Mutating a nanobody against Mediator subunit 31

The target is Mediator of RNA polymerase II transcription subunit 31, from Tremellomycetes: MQPLPTVLPPPALPDGTVPTRPKERQANLERFQAELEFVQCLANPLYLHELHVQKYFDDPAFLEYLKYLEYWRRPAYVRFIVYPTCLVYLTLLGQPRFRERMGDLGFIHDLMRKADRHHETW

The starting binder is a nanobody: QVQLVESGGGMVQPGGSLRLSCAASGFTFSLNPMSWVRRAPGKGPEWVSTIFPDGGNANYADSVKGRFTISRDNAKNTLYLQMNSLKPEDTALYYCAAFLIAPLRLHWGQGTQVTVSS

The site is mostly helical. Target Ala34, Phe38, Tyr56, Phe62, Tyr65 and Tyr68 offer nonpolar and aromatic surface, alongside acidic Glu35, Glu37, Asp59 and Glu64. The binder meets it with all three CDR loops and framework Trp47. Residues are numbered sequentially along each chain, not by an antibody scheme.

Every structure and binding outcome here is computed, not measured. Each mutant is made from the best design so far and compared with it.

What does F52Y+I101R do to the starting design?

Prediction: The mutant is far less likely to bind, by the model. Binder Phe52 in CDR2 starts against target Lys67 and Tyr68, and binder Ile101 in CDR3 against target Ala34, Glu35, Phe38 and Tyr65. The mutant cannot be placed reliably. A charge in the largely nonpolar surroundings of position 101 may be costly, but neither mutation is tested alone.

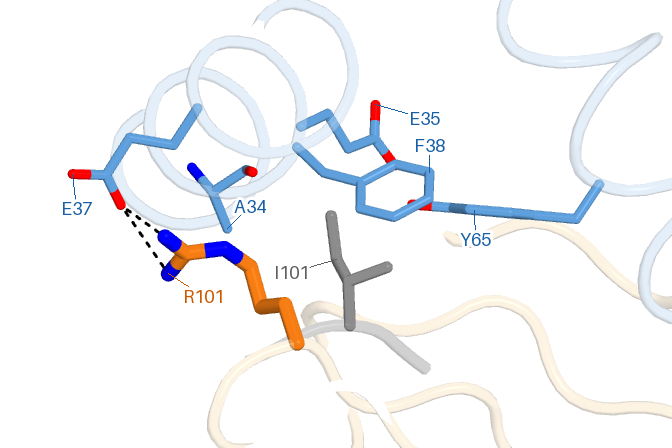
I101R near target Ala34, Phe38 and Tyr65, with the old side chain gray, the new one orange and target residues blue. Throughout, dashed lines are the polar contacts of just the one model drawn; the text goes by what most predictions agree on, which may be fewer bonds.

How does T50V+F99N fare?

Prediction: Modelled affinity is much lower. Binder Thr50 in CDR2 originally touches target Glu64, while binder Phe99 in CDR3 lies among target Tyr56, Phe62 and Tyr65. No dependable complex emerges. Polar asparagine seems a poor partner for those rings, though the valine may also contribute.

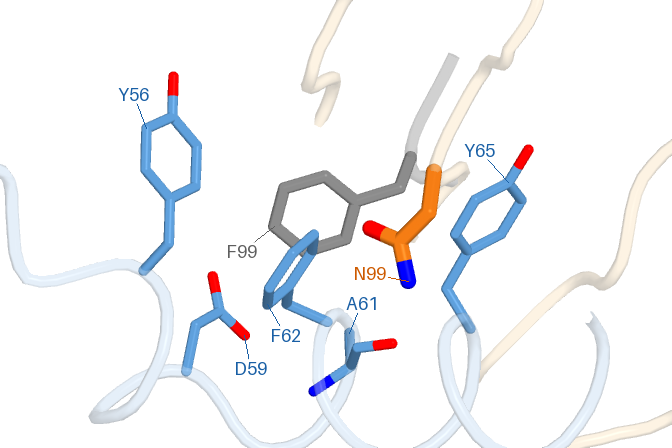
F99N laid onto the earlier design's pose, near target Tyr56, Phe62 and Tyr65.

What follows from I101F?

Prediction: It is expected to hurt greatly. The binder's isoleucine fits against target Ala34, Glu35, Phe38 and Tyr65, whereas phenylalanine leaves the binding position uncertain. Both are hydrophobic, so the ring's size or shape is the likely problem.

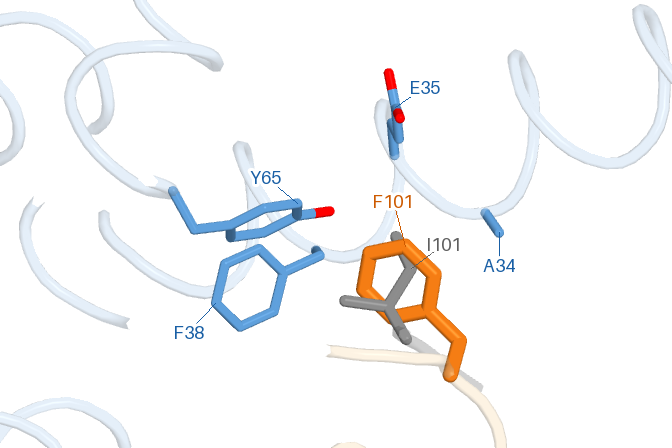
I101F beside target Ala34, Glu35, Phe38 and Tyr65.

Does T50S change anything?

Prediction: Modelled binding is about the same, and Thr50 stays. Serine keeps the hydroxyl, drops a methyl and still touches target Glu64. Binder Leu31 and Pro45 pick up target Leu13 and Pro60, respectively. Meanwhile, binder Phe52 leaves target Lys67, and binder Asn59 loses its hydrogen bond to target Glu64. The methyl appears dispensable.

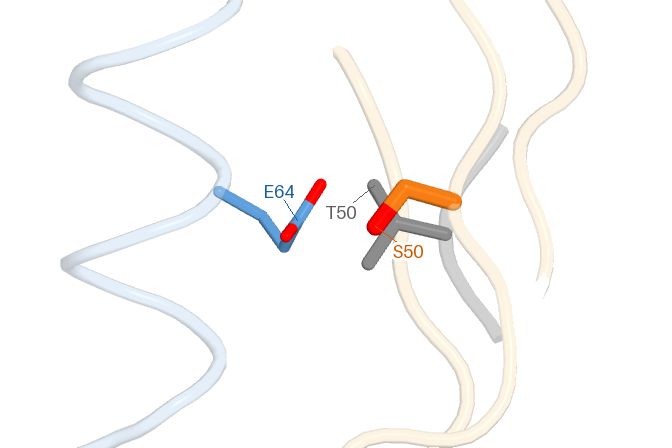
T50S beside target Glu64.

What is the effect of F99G?

Prediction: This is a far poorer predicted binder. Glycine removes the side chain that meets target Tyr56, Phe62 and Tyr65, and the model finds no convincing arrangement. Lost hydrophobic packing is a plausible cause, perhaps together with a more flexible CDR3.

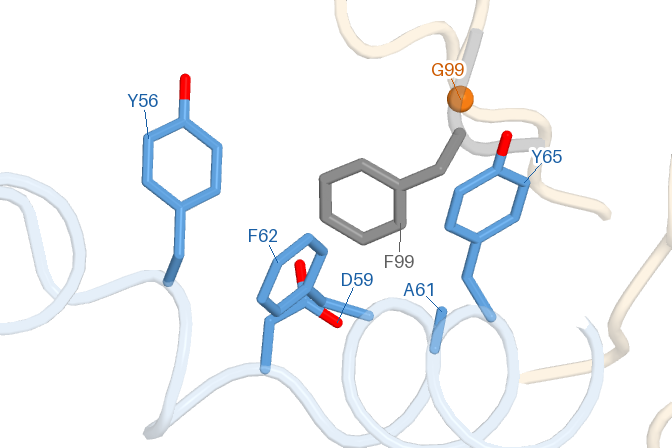
F99G laid onto the earlier design's pose, near target Tyr56, Phe62 and Tyr65.

How does F52W compare?

Prediction: The mutation is expected to weaken binding. Tryptophan keeps phenylalanine's contact with target Tyr68 but trades target Lys67 for Pro14, Tyr71 and Arg74. Binder Asn59 loses its hydrogen bond to target Glu64, although T50S loses it too without penalty. The larger ring reaches more of the target, and the contacts do not clearly explain the decline.

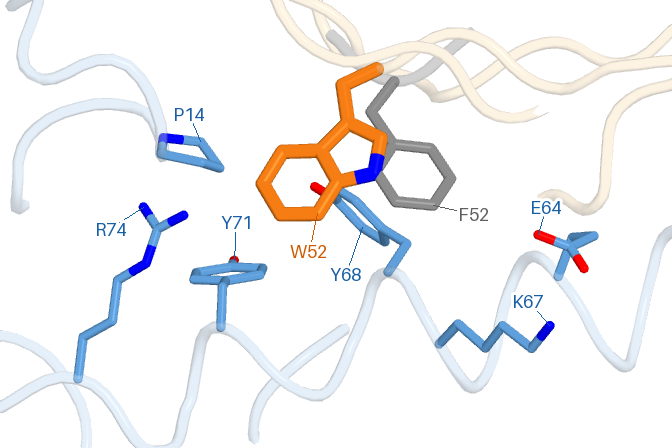
F52W among target Pro14, Lys67, Tyr68, Tyr71 and Arg74.

What happens with A102R?

Prediction: The mutant is more likely to bind, by the model, and becomes the best design so far. Alanine at this CDR3 position has no consistent target contact. Arginine rests against target Ala34 and forms a salt bridge with target Glu37. Its length and positive charge probably let it use an acidic group that alanine cannot reach.

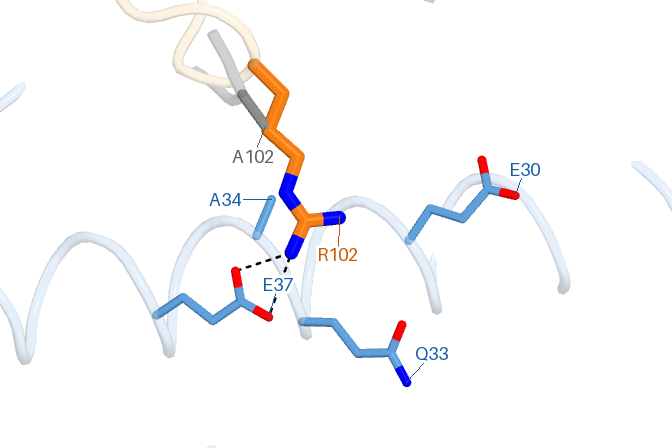
A102R near target Glu30, Gln33, Ala34 and Glu37.

With Arg102 in place, what does R102I do?

Prediction: Computed affinity falls sharply. Isoleucine retains the contact with target Ala34 but cannot form the salt bridge to target Glu37. Nonpolar contact alone seems a poor substitute for the charge pair.

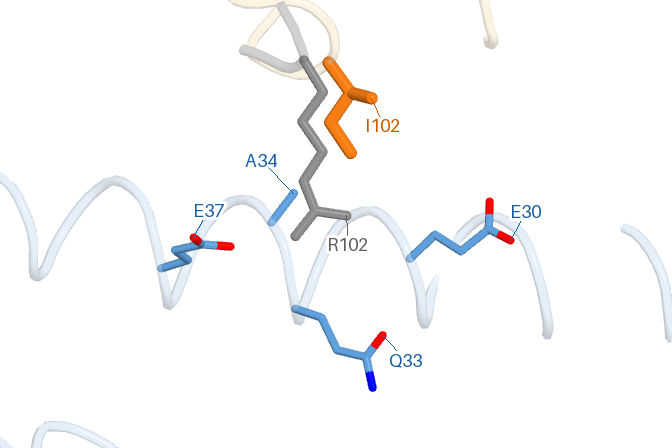
R102I near target Ala34 and Glu37.

What about R102L?

Prediction: It makes a poorer predicted binder. Leucine likewise touches target Ala34 and gives up the bridge to target Glu37, again suggesting that the charge matters. The contacts do not show why it costs less than isoleucine.

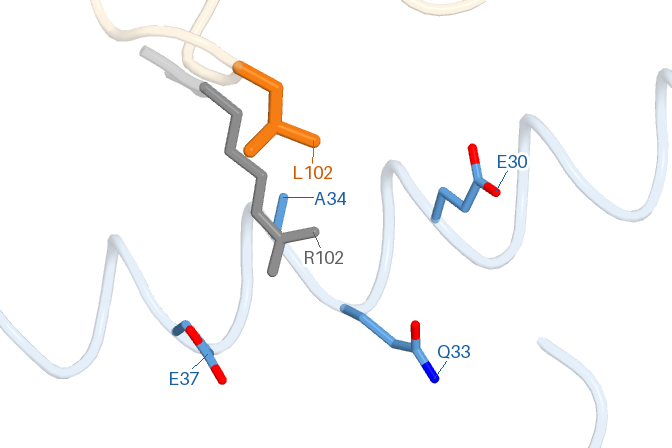
R102L near target Ala34 and Glu37.

How does the design respond to L31I?

Prediction: Binding is predicted to weaken greatly. Binder Leu31 in CDR1 lies against target Ala27 and Arg31, and the isoleucine mutant has no trustworthy placement. These side chains are equal in size, so branching closer to the backbone may disturb the fit or the loop's shape.

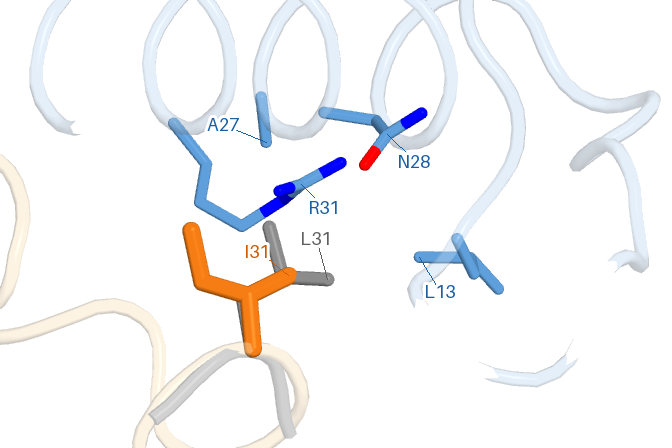
L31I laid onto the earlier design's pose, near target Ala27 and Arg31.

What comes of T28V+R102S?

Prediction: The pair is expected to hurt substantially. In CDR1, valine turns threonine's glancing contact with target Ala27 into packing. Binder Ser102, however, makes no lasting contact, giving up both Ala34 and Glu37 on the target. The lost salt bridge fits the other results at position 102, but the valine's own effect is unknown.

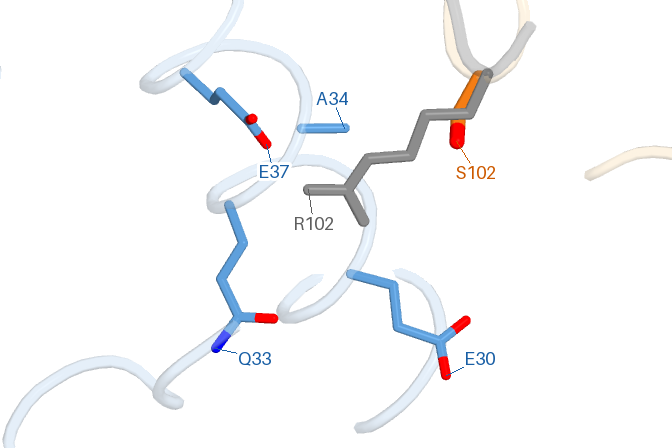
R102S near target Ala34 and Glu37.

Where does I101L lead?

Prediction: Modelled affinity is higher, and Leu101 is carried forward with Arg102. Leucine meets the same target residues as isoleucine: Ala34, Glu35, Phe38 and Tyr65. The contacts therefore do not explain the gain. Taken with I101F, it suggests a space suited to a medium aliphatic side chain, where leucine's branching may fit more comfortably.

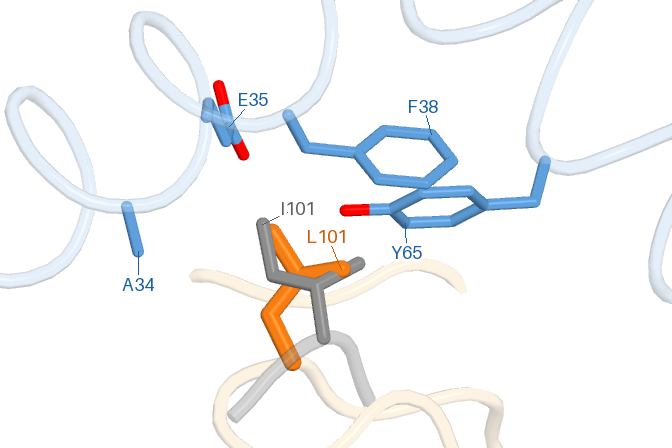
I101L beside target Ala34, Glu35, Phe38 and Tyr65.

What does F99I+L106R do?

Prediction: The mutant is a better predicted binder, and both CDR3 mutations are kept. Beforehand, binder Phe99 touches target Tyr56, Asp59, Ala61, Phe62 and Tyr65; isoleucine retains Ala61, Phe62 and Tyr65. Binder Leu106 only grazes target Asp59, whereas arginine lies against target Tyr56 and Asp59 and hydrogen bonds to the target backbone at Gln54 and Lys55. Binder Phe52 loses target Lys67, and binder Asn59 its hydrogen bond to target Glu64.

Arginine's long side chain suits donating hydrogen bonds to backbone carbonyls, and isoleucine may preserve enough hydrophobic packing. Neither mutation can be credited separately.

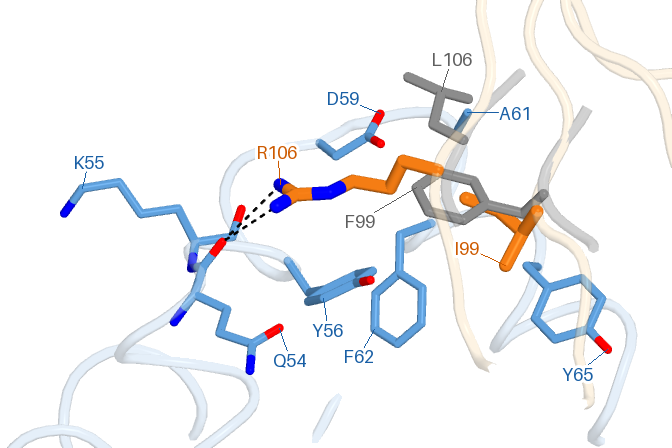
F99I+L106R with target Gln54, Lys55, Tyr56, Asp59, Phe62 and Tyr65.

How does T50K+R106M turn out?

Prediction: By the model, binding is far less likely. The complex is too uncertain to show new contacts. Methionine cannot reproduce arginine's side-chain hydrogen bonds to target Gln54 and Lys55. Lysine might seem a match for target Glu64, yet could be too long for the space threonine occupies. Either or both may be responsible.

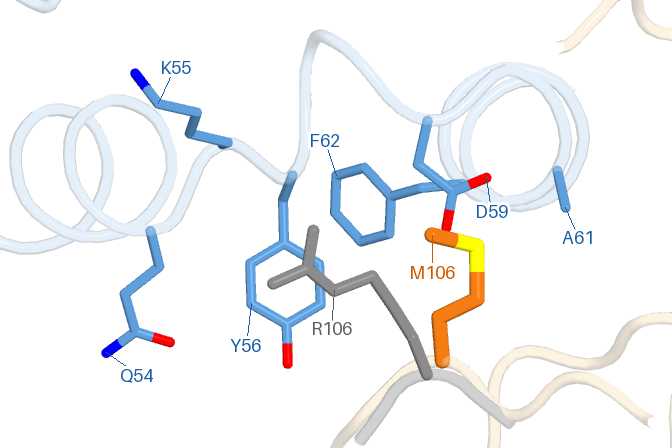
R106M laid onto the earlier design's pose, near target Gln54, Lys55, Tyr56 and Asp59.

What is the result of R106K?

Prediction: Computed affinity is essentially unchanged, so Arg106 stays. Lysine keeps the hydrogen bonds to the target backbone at Gln54 and Lys55 and the contacts with target Tyr56 and Asp59. Binder Trp108 also gains packing and a hydrogen bond with target Asp59. Either long, positive donor appears to serve.

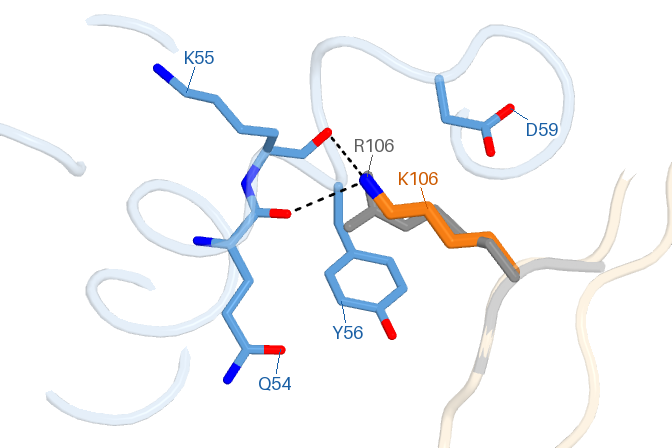
R106K near target Gln54, Lys55, Tyr56 and Asp59.

How does P53A+D54S compare?

Prediction: It is about as likely to bind, by the model, and is not carried forward. In CDR2, position 53 moves from target Tyr68 to Leu13, while position 54 goes from touching target Asp15 to hydrogen bonding with it through backbone and side chain. Binder Leu31 trades target Arg31 for Leu13 and Asn28, and binder Thr50 leaves target Glu64. The gains and losses may offset each other.

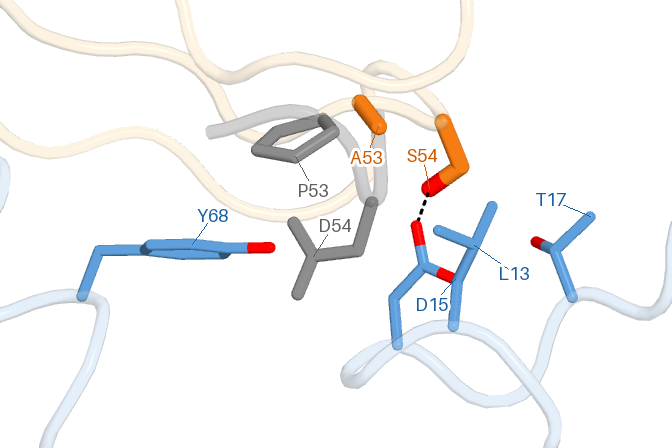
P53A+D54S near target Leu13, Asp15, Thr17 and Tyr68.

The best design overall, a far better predicted binder than the start with a confidently modelled interface, carries F99I+I101L+A102R+L106R: QVQLVESGGGMVQPGGSLRLSCAASGFTFSLNPMSWVRRAPGKGPEWVSTIFPDGGNANYADSVKGRFTISRDNAKNTLYLQMNSLKPEDTALYYCAAILLRPLRRHWGQGTQVTVSS

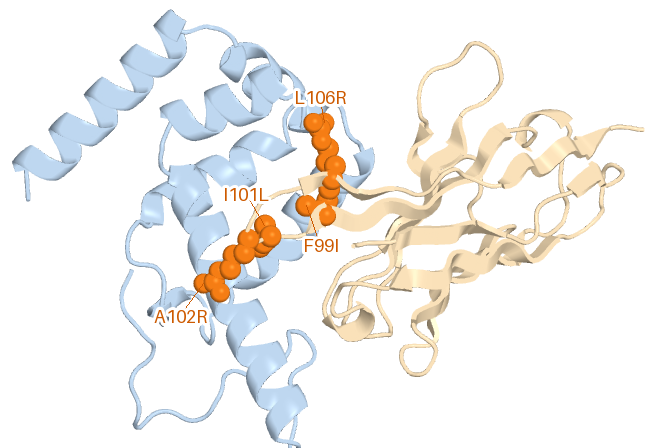
The final complex, with the target pale blue, the binder pale orange and side chains that differ from the start as orange spheres.

Against this target, the predictions favor a CDR3 that combines hydrophobic packing with long, positive side chains. Binder position 99 suits isoleucine or phenylalanine against target Phe62 and Tyr65, and position 101 does best with leucine against target Phe38 and Tyr65. Binder Leu104, never varied, adds packing on target Phe38, Tyr56 and Phe62 and a backbone hydrogen bond to Tyr56. Arginine is favored at binder position 102 to pair with target Glu37, and arginine or lysine at 106 to reach the target backbone at Gln54 and Lys55.

Outside CDR3, the predictions favor keeping binder Leu31 against target Ala27 and Arg31, binder Phe52 against target Tyr68, and threonine or serine at 50. Binder Pro33 and Trp47 supply further, untested packing, while positions 53 and 54 tolerate the pair of changes tried. The model disfavors glycine at 99, phenylalanine at 101, tryptophan at 52, isoleucine at 31 and the uncharged residues tried at 102. Binder Asn99, Arg101, Met106, Tyr52, Val50 and Lys50 also warrant caution, though each appears only in a double mutant.